A tryptophan sits on a loop at one side of this binding site, the only one in a patch made mostly of loops and a few strand residues. The target is the small subunit of an assimilatory NAD(P)H nitrite reductase from Pseudomonadota, and the binder is an antibody Fv. Every structure here, and every gain, loss or tie, was estimated by computation rather than measured.

Target sequence: MTNKHFACKVEDVPTDAAKIVTVSNMPIGVFKLNDGFHALLNICPHKGAALCEGPVCGTTKETDSTEFVYDRAGEIVRCAWHGWEFDIRSGEFLVDPKVKTRRFDVSVEGSDIYVHM

Starting Fv: VH: DVQLQESGPSLVKPSQTLSLTCSVTGDSITNDLWSWIRKFPGNRLEYMGFVLDDEYADYNPSLKSRISITRDTSKNQYYLDLNSVTTEDTATYYCANFGLEYWGQGTLVTVSA VL: DIVLTQSPATLSVTPGNSVSLSCRASQSIGDKLHWYQQKSHESPRLLIKYGTKLQSGIPSRFSGSGSGTDFTLSINSVETEDFGMYFCQQSDLYLKTFGGGTKLEIK

Predicted complex (target, then binder):
């Protein structure tokens, strides 16, 4: 069973960066994407760096040519320590989705953002 | 007041699994993340890892192949399992909250044939 | 990895005198350095969080200073109950590390 916890106001969440909050002593990053709000544990599974405090970006993917394509702008957060890139919606490491940080469901009531845990 | 207490065997044979329990009173374990730390002979402290819930725990890379930290909310307890121990795992083991503000008293575990 | 180097390893002091214990981080950790006291047969006791924030119930003769890579724990007018081990601990990474400790002993 999950419980609803107040995280922050809608207006507090920047574009292209996380709002870092503490909910039940847990460091959580709240992100605003084009499909709504998303929340991840602000702990990188690689050595425990502050994941959600890293840059919000896209990622480079290989093509059938000699060129690399930058894709998914605003959908990726990159851990500043070793450059590991995580999908903001799923919390999954792009290279190996078995490696992930904890994701939390988010709901919005008026101007209030809640995380469920 | 939050209180933590370790329990488990004081002697474990090499190659066995070391299993410890931390009992938490004074707060629900759902209100924090929970840690295990150990102190080796010679006063070196090592952070072993933490557990959030059934879906997330994270561990010191040096231990990652042999360690598991889990919790049971109905008992308000969390657990350490350390597989394939050697004499180098002899240490005093502590449970603590994530912020390392509240610690158990510690339990000495000796790994010896 | 973030390595914390404490010095000196042992510090001998006569009660009533003041001392400073050093902790140096291998890289900048901002203010995310915490200090613990551990007496024989006891668990660690949190003294200072975030470099300078004295914890409730800790005597005011303890203070912390520093940021970045260099941190100091100071004890003004050491009392006999202060003898024991002192550890620094970083939380810039949530998989935390500790310094090697400084033993404070009676001179």
């Amino acid at each position: 069973m999950t419980n609803k916890h107040f995280a922050c106001k809608v207006e507090d969440v920047p574009t292209d960066a996380a709002k870092i909050v503490t909910v039940s002593n847990m460091p959580i990053g709240v992100f605003k994407l084009n499909d709504g709000f998303h929340a991840l544990l602000n702990i990188c599974p690689h050595k425990g760096a502050a994941l959600c405090e890293g840059p919000v970006c896209g990622t480079t993917k290989e093509t059938d040519s000699t060129e690399f394509v930058y894709d998914r702008a605003g959908e990726i957060v990159r851990c500043a320590w070793h450059g590991w890139e995580f999908d903001i919606r799923s919390g999954e490491f792009l290279v190996d989705p078995k490696v992930k940080t904890r994701r939390f469901d988010v709901s919005v009531e008026g101007s209030d953002i809640y995380v469920h845990m | 007041d939050v209180q933590l207490q370790e329990s488990g065997p004081s002697l474990v044979k090499p190659s066995q699994t070391l299993s410890l329990t931390c009992s938490v009173t004074g707060d629900s374990i759902t209100n924090d993340l929970w840690s295990w730390i150990r102190k080796f002979p010679g006063n070196r402290l090592e952070y072993m890892g933490f557990v959030l819930d059934d879906e997330y725990a994270d561990y010191n890379p040096s231990l990652k192949s042999r360690i598991s930290i889990t919790r049971d909310t109905s008992k308000n307890q969390y657990y350490l399992d350390l597989n394939s121990v050697t004499t180098e795992d002899t240490a005093t083991y502590y449970c603590a909250n994530f912020g390392l503000e509240y610690w158990g008293q510690g339990t000495l575990v000796t790994v010896s044939a | 990895d973030i390595v914390l180097t404490q010095s000196p390893a042992t510090l001998s002091v006569t009660p009533g005198n003041s001392v400073s214990l050093s902790c140096r981080a291998s890289q900048s950790i901002g203010d995310k350095l915490h200090w613990y006291q551990q007496k024989s047969h006891e668990s660690p006791r949190l003294l200072i969080k975030y470099g300078t924030k004295l914890q409730s119930g800790i005597p005011s003769r303890f203070s912390g200073s520093g940021s970045g890579t260099d941190f100091t724990l100071s004890i003004n007018s050491v009392e006999t109950e202060d003898f024991g081990m002192y550890f620094c601990q970083q939380s810039d990474l949530y998989l935390k590390t500790f310094g090697g400790g400084t033993k404070l002993e009676i001179k």

Binder residues carry H: for the heavy chain or L: for the light chain, and target residues have no prefix. Numbering runs sequentially along each chain and follows no antibody scheme.

In the starting model, the tryptophan, W81, lay against L:Q27 and L:L93. Next to them, L:Y94 reached P27, I43 and G48, while H:F50 and H:F98 also pressed on I43. CDR-H1 met N25 and M26. CDR-H2 covered M26, L41 and T101, and its acidic H:D53 and H:E55 formed salt bridges with R102.

## Mutant 1: L:Q55E

The first substitution put a negative charge in CDR-L2, where L:Q55 had no stable contact with the target. Predicted affinity was essentially unchanged, and the starting design was kept. The glutamate found no partner either, so the new charge probably had nothing on the target to attract or repel.

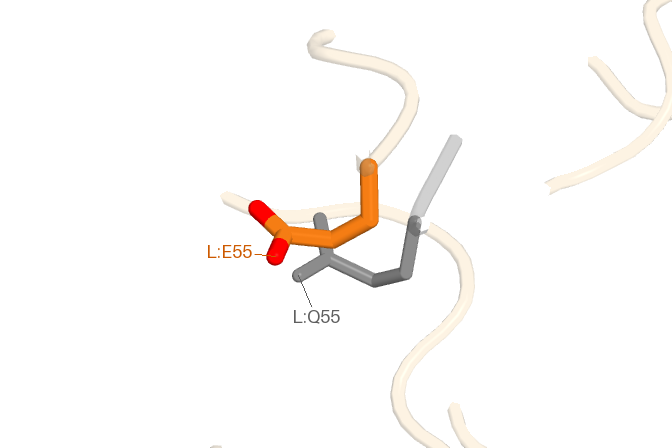
L:Q55E is shown with the old side chain in gray and the new one in orange; target residues are blue in these close-ups, but none is near enough to appear here. Throughout, dashed lines are the polar contacts of just the one model drawn; only those that persist from model to model count as bonds in the text.

## Mutant 2: L:L93V

L:L93, in CDR-L3, rested against G48, A49 and W81 and was shortened to valine. This was predicted to impair binding severely, and the substitution was dropped. The mutant could not be placed on the target with confidence, leaving no new contacts to interpret. Valine is still hydrophobic, but it branches closer to the backbone and may lack the reach to cover the tryptophan.

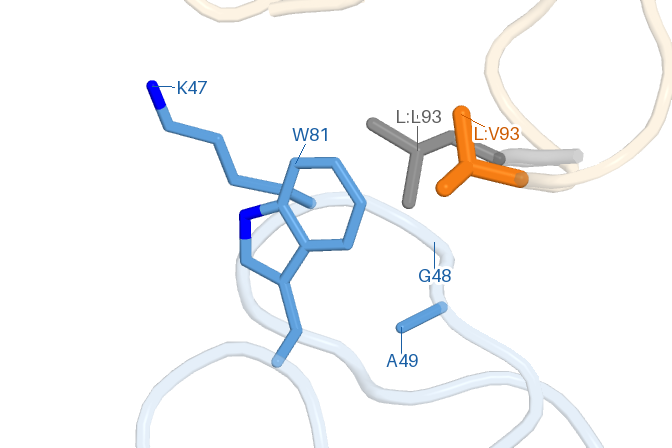
L:L93V is shown with target residues K47, G48, A49 and W81.

## Mutant 3: H:L33I

In CDR-H1, the leucine lying against M26 was exchanged for its isomer, isoleucine. The two designs ranked about level, so leucine stayed. H:I33 made the same contact with M26, suggesting that the flexible methionine could accommodate either branching pattern.

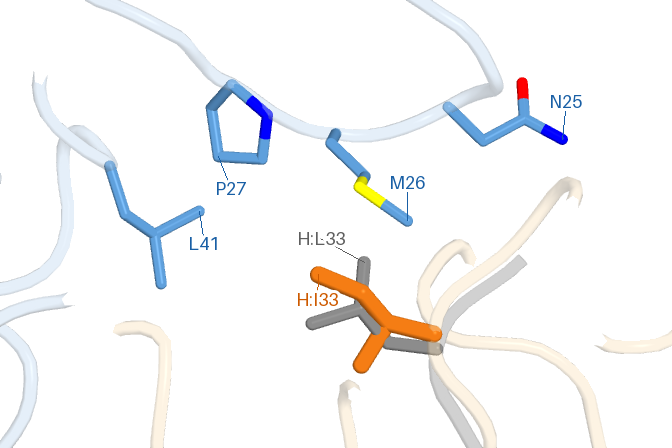
H:L33I is shown among N25, M26, P27 and L41 of the target.

## Mutant 4: H:D58M

H:D58, in CDR-H2, only grazed C44 and P45 before it was replaced by methionine. Predicted affinity was higher, and this mutant became the best design so far.

H:M58 settled against I43, P45 and G48. That stretch of loop offers largely nonpolar surface, which is poor company for a short carboxylate that costs energy to take out of water. A longer, uncharged side chain could plausibly both reach the loop and mould itself to it.

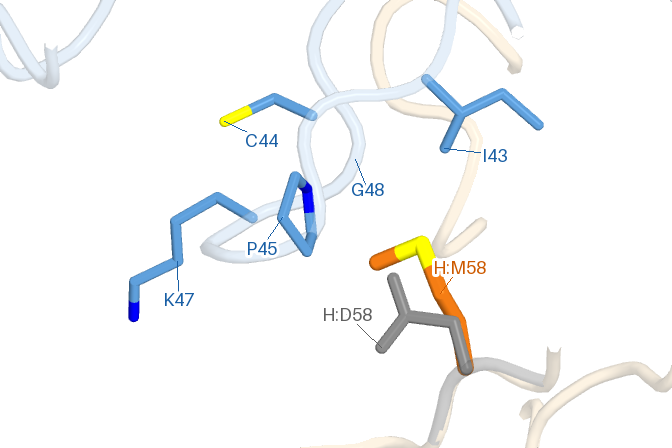
H:D58M is shown beside the target's I43, C44, P45, K47 and G48.

## Mutant 5: H:Y56F

With H:M58 in place, the hydroxyl was removed from H:Y56, a CDR-H2 residue that touched L41, T101 and R102. The mutant ranked higher and was carried forward as the best design so far.

H:F56 kept L41 and T101 and now met I43, P45 and K100, though R102 dropped from its contacts in this model. The neighbours shifted too: H:M58 traded I43 for K47, H:F98 picked up P27, H:L52 lost L41, and L:L93 lost G48. The tyrosine had shown no hydrogen bond to the target, so losing its hydroxyl likely cost little and let the ring sit closer to the nonpolar I43 and P45.

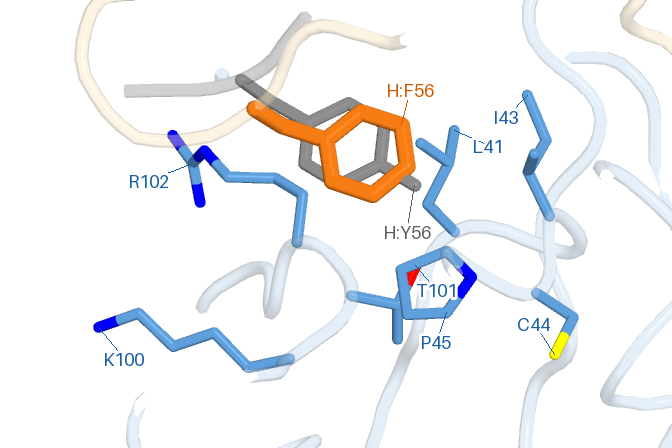
H:Y56F is shown with L41, I43, C44, P45, K100, T101 and R102 of the target.

## Mutant 6: L:L93Y and L:Y94F

Two adjacent CDR-L3 residues changed together. L:L93 had been touching A49 and W81, while L:Y94 lay against P27, I43, G48 and A49 and shared a backbone-to-backbone hydrogen bond with G48. The pair was expected to hurt binding, and neither substitution was kept.

L:Y93 touched only W81. L:F94 met K47 and G48, but had left P27, I43 and A49 and lost the hydrogen bond. A bulkier residue at 93 may have displaced the loop, or the hydroxyl at 94 may have helped position it. Neither change was tested alone, so the blame cannot be divided.

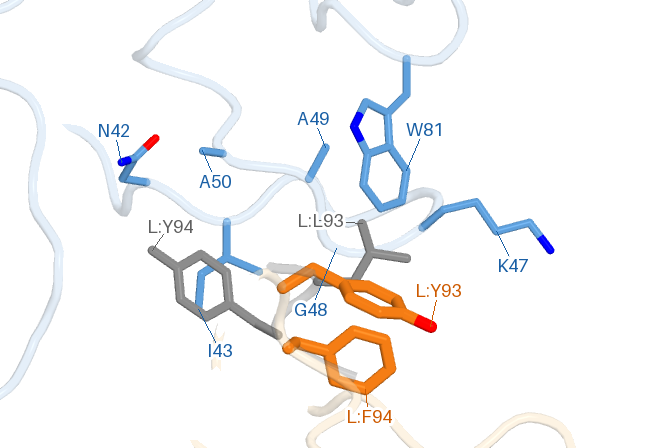
L:L93Y and L:Y94F are shown with the target's N42, I43, K47, G48, A49, A50 and W81.

## Mutant 7: L:Y94A

Here L:Y94 alone was cut back to alanine, removing the ring that spanned P27, I43, G48 and A49. Predicted affinity was far lower, so the tyrosine remained. No reliable arrangement of the complex emerged. Alanine can still make a backbone hydrogen bond, which points to the missing side chain and the surface it covered as the likely cause.

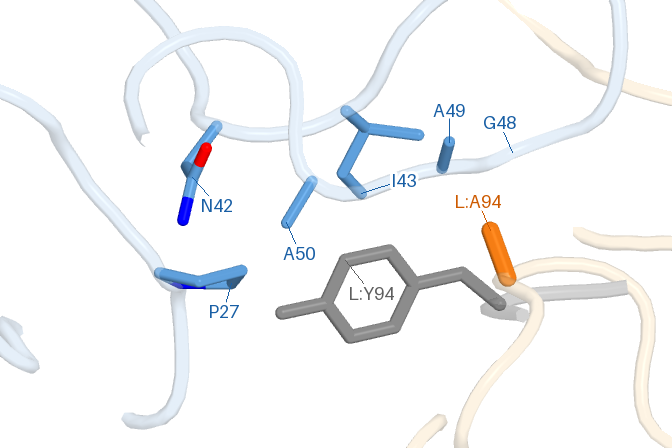
L:Y94A is laid onto the earlier design's pose, with target residues P27, N42, I43, G48, A49 and A50.

## Mutant 8: H:F56L

Leucine took the place of H:F56, whose ring touched L41, I43, P45, K100 and T101. This mutant ranked far below the best design so far and was discarded. H:L56 reached only T101. Hydrophobicity alone was apparently not enough: both phenylalanine and tyrosine had bridged from L41 to T101, which seems to take the length and flat face of an aromatic ring.

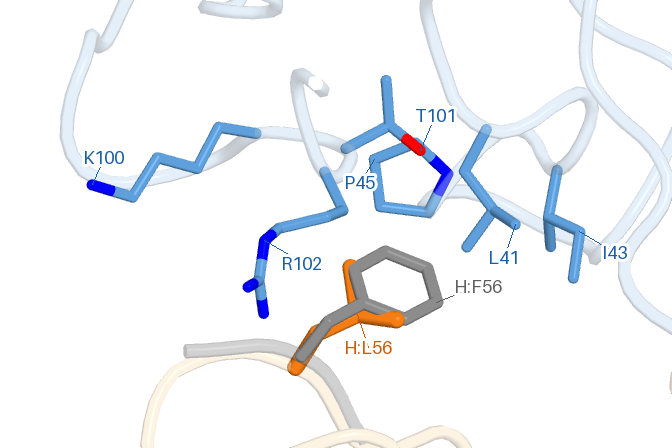
H:F56L is shown with L41, I43, P45, K100, T101 and R102 of the target.

## Mutant 9: H:F56Y and H:M58S

This mutant restored tyrosine at H:F56, the ring lying between L41, I43, P45, K100 and T101. It also put serine in place of H:M58, which touched P45, K47 and G48. Together they were predicted to impair binding, and H:F56 and H:M58 were retained.

H:Y56 went back to L41, T101 and R102, and H:S58 made no lasting contact. H:L52 regained L41 and L:D1 formed a salt bridge with K47, but these evidently did not compensate. The separate costs are unknown, although the result fits the earlier signs that the surface around P45 prefers nonpolar cover.

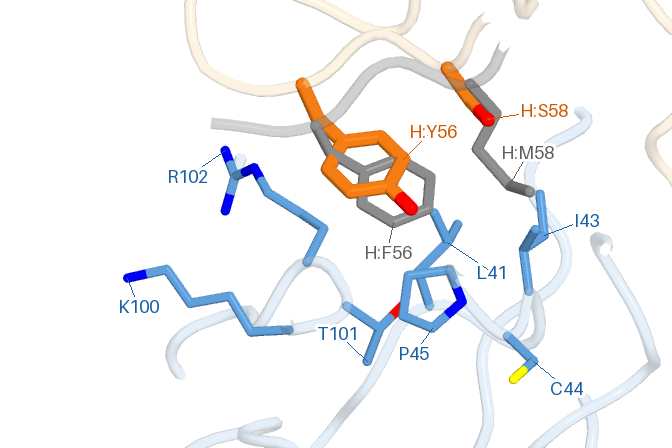
H:F56Y and H:M58S are shown with the target's L41, I43, C44, P45, K100, T101 and R102.

## Mutant 10: H:T30M

H:T30, in CDR-H1, just brushed M26 and was lengthened to methionine. The substitution was expected to hurt a great deal and was not adopted. The model gave no dependable binding position, and so slight an original contact does not explain the loss. The threonine may help shape its loop, or methionine may be too large here.

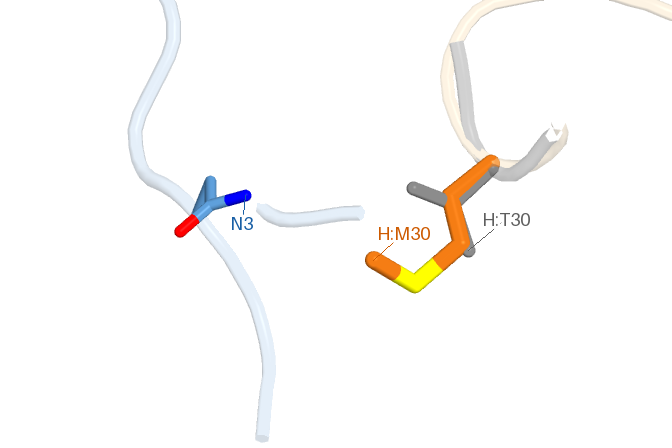
H:T30M is laid onto the earlier design's pose, with the target's N3.

## Mutant 11: H:D32G and H:L33I

In the same loop, glycine replaced H:D32, which touched N25 and hydrogen-bonded to it. Isoleucine also replaced H:L33, the residue against M26. The combination was predicted to improve binding and became the best design so far.

H:G32 formed a backbone-to-backbone hydrogen bond with S24, and H:N31 gained a backbone hydrogen bond to N25. H:I33 stayed on M26, and H:L52 recovered L41. Glycine's small size and freedom of backbone angles may have let the two loops draw together. Because H:L33I had been neutral in the starting design, the glycine is the likelier contributor, but it was never tested alone and the two may cooperate.

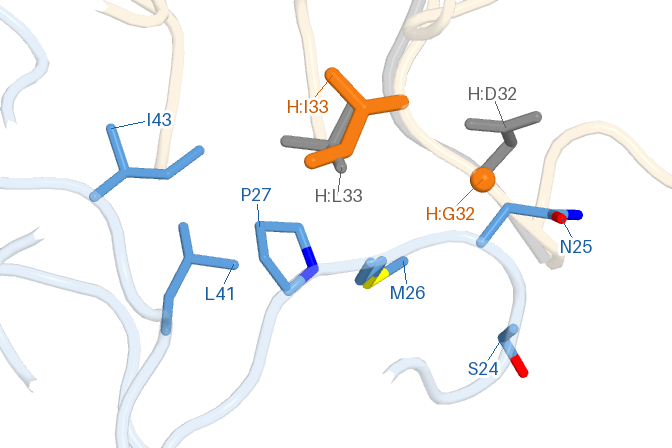
H:D32G and H:L33I are shown with S24, N25, M26, P27, L41 and I43 of the target.

## Mutant 12: L:Y94A with the new CDR-H1

Alanine was tried again at L:Y94, which now touched P27, I43, G48 and A50 and still had its backbone bond to G48. The mutant ranked lower, though less drastically than before, and was set aside.

This time a complex could be modelled. L:A94 kept I43, G48 and the hydrogen bond but lost P27 and A50. Over in the heavy chain, the bonds from H:N31 to N25 and from H:G32 to S24 also disappeared. The tyrosine therefore seems to help set the angle of the whole Fv, as well as covering its own patch.

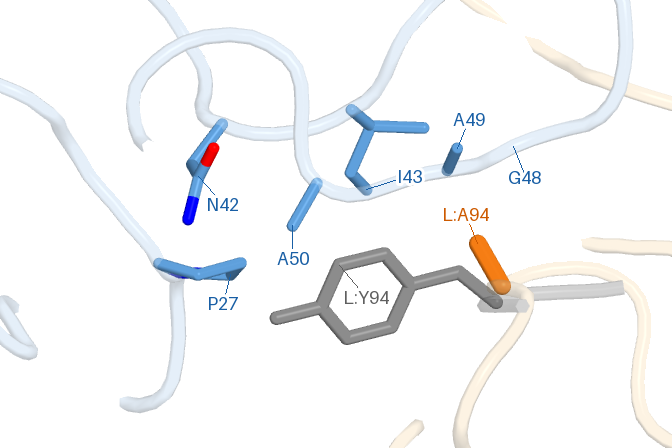
L:Y94A is shown with the target's P27, N42, I43, G48, A49 and A50.

## Mutant 13: H:G99L

H:G99, in CDR-H3, had no persistent contact with the target and was given a leucine side chain. Predicted affinity fell, and the glycine was kept.

H:L99 lay against N25, and H:F98 gained a backbone hydrogen bond to the same residue. Meanwhile, the CDR-H1 bonds to S24 and N25 were lost, along with the contact between H:L52 and L41. The leucine probably competed for the loop that CDR-H1 had been holding, so its new contact came at the expense of more useful ones.

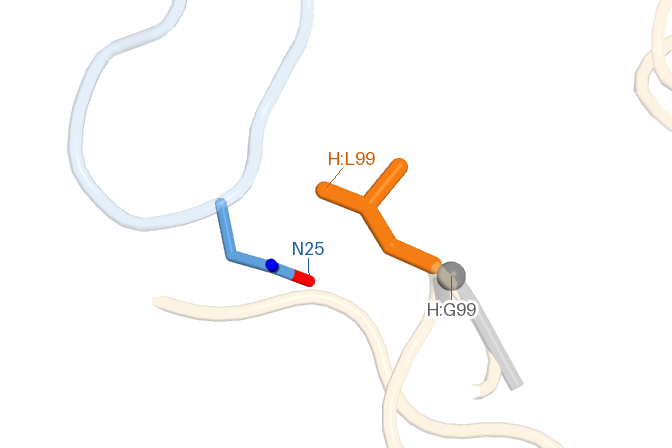
H:G99L is shown next to the target's N25.

## Mutant 14: H:N31G

Glycine was substituted for H:N31, the CDR-H1 residue with a backbone hydrogen bond to N25. This was expected to hurt, and the asparagine stayed. H:G31 only skimmed S24, M26 and M117, the bond to N25 was gone, and H:G32 lost its bond to S24. The asparagine may support the loop shape needed for both bonds, and consecutive glycines could have left it too flexible.

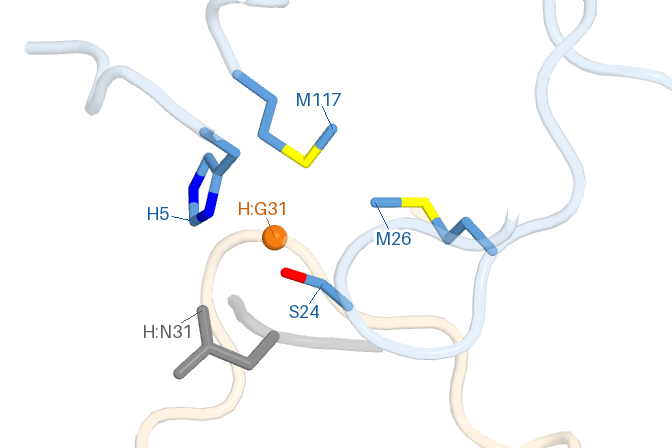
H:N31G is shown with H5, S24, M26 and M117 of the target.

## Mutant 15: L:Q55E with the revised heavy chain

L:Q55, still without a stable target contact, was again changed to glutamate. Predicted affinity stayed about the same, and glutamine was retained. L:E55 remained clear of the target, as it had in the starting design, so this position appears to lie outside the interface.

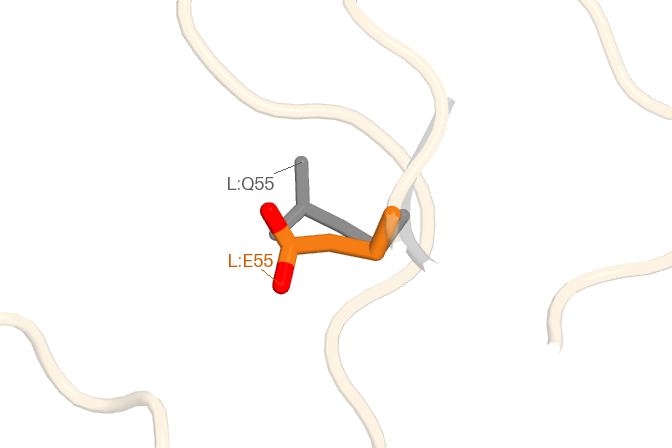
L:Q55E is shown with no target residue close enough to be drawn.

## Mutant 16: H:M58P

Proline replaced H:M58, which had been lying along P45, K47 and G48. The predicted loss of affinity was large, and methionine was kept.

H:P58 had no steady hold on the target. The CDR-H1 bonds to S24 and N25 vanished too, as did the contact of H:L52 with L41. Like aspartate and serine, proline is probably too short to cover this loop. It also restricts the backbone and lacks an amide hydrogen, so it may have distorted CDR-H2 and shifted the wider interface.

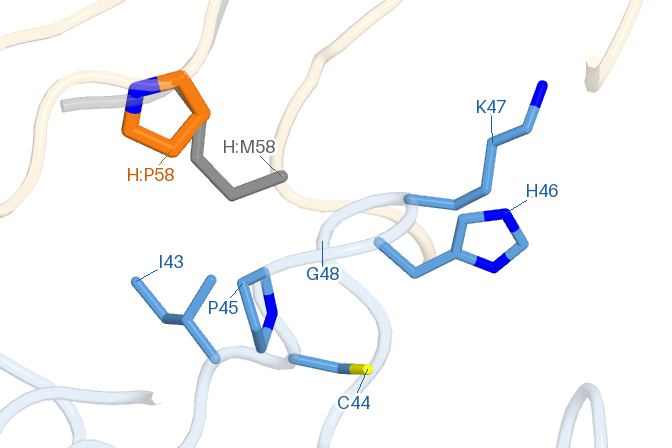
H:M58P is shown beside the target's I43, C44, P45, H46, K47 and G48.

## Mutant 17: H:N31V and H:G99L

Valine replaced H:N31, with its backbone bond to N25, and leucine replaced H:G99, which had no regular partner on the target. The double mutant ranked lower, and both substitutions were rejected.

H:V31 touched M117, while CDR-H3 gathered around N25: H:N97 and H:L99 lay against it, and H:F98 and H:L99 made backbone hydrogen bonds to it. However, CDR-H1 lost its bonds to S24 and N25, and H:L52 left both M26 and L41. This resembled the trade seen with H:G99L alone. Valine did not rescue it, and its own effect was not isolated.

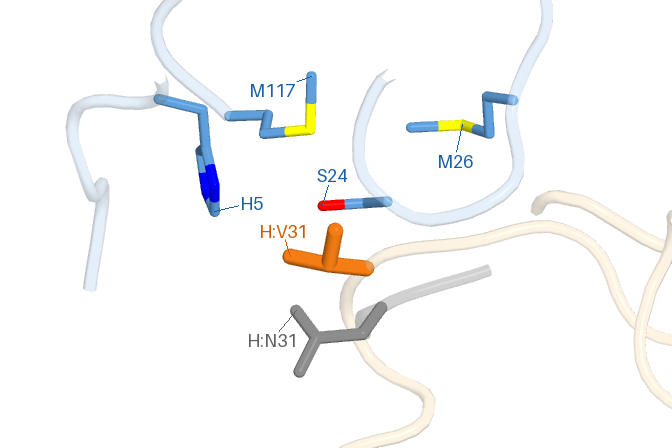
H:N31V is shown with H5, S24, M26 and M117 of the target.

## The resulting design

The best design overall was mutant 11, carrying H:D32G, H:L33I, H:Y56F and H:D58M with an unchanged light chain. It ranked far higher than the start, and its interface was predicted with confidence.

Final Fv: VH: DVQLQESGPSLVKPSQTLSLTCSVTGDSITNGIWSWIRKFPGNRLEYMGFVLDDEFAMYNPSLKSRISITRDTSKNQYYLDLNSVTTEDTATYYCANFGLEYWGQGTLVTVSA VL: DIVLTQSPATLSVTPGNSVSLSCRASQSIGDKLHWYQQKSHESPRLLIKYGTKLQSGIPSRFSGSGSGTDFTLSINSVETEDFGMYFCQQSDLYLKTFGGGTKLEIK

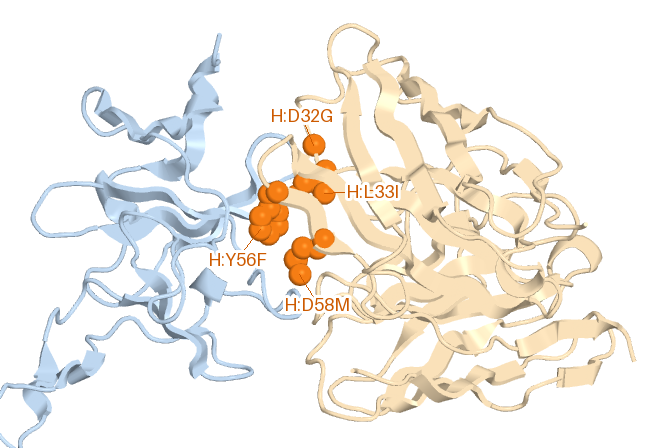
The whole final complex is shown with the target in pale blue, the binder in pale orange and the side chains that differ from the start as orange spheres.

## What this target wants

The predictions favor nonpolar cover over L41, I43 and P45, with phenylalanine at H:56 and a long, flexible methionine at H:58. In CDR-L3, they favor leucine at L:93 against A49 and W81, and tyrosine at L:94 across P27, I43, G48 and A50. At S24 and N25, they favor backbone hydrogen bonds from H:N31 and H:G32, with a branched hydrophobic residue at H:33 on M26.

H:F50 and H:F98 on I43, H:L52 on M26 and L41, L:Q27 on W81, and the salt bridges from H:D53 and H:E55 to R102 completed the modelled interface, though none of these residues was varied.

The models argue against smaller side chains at H:56, L:93 and L:94, short residues or proline at H:58, methionine at H:30, glycine at H:31, and added bulk at H:99. Around N25 in particular, they favor preserving the CDR-H1 bonds over adding contacts that displace them.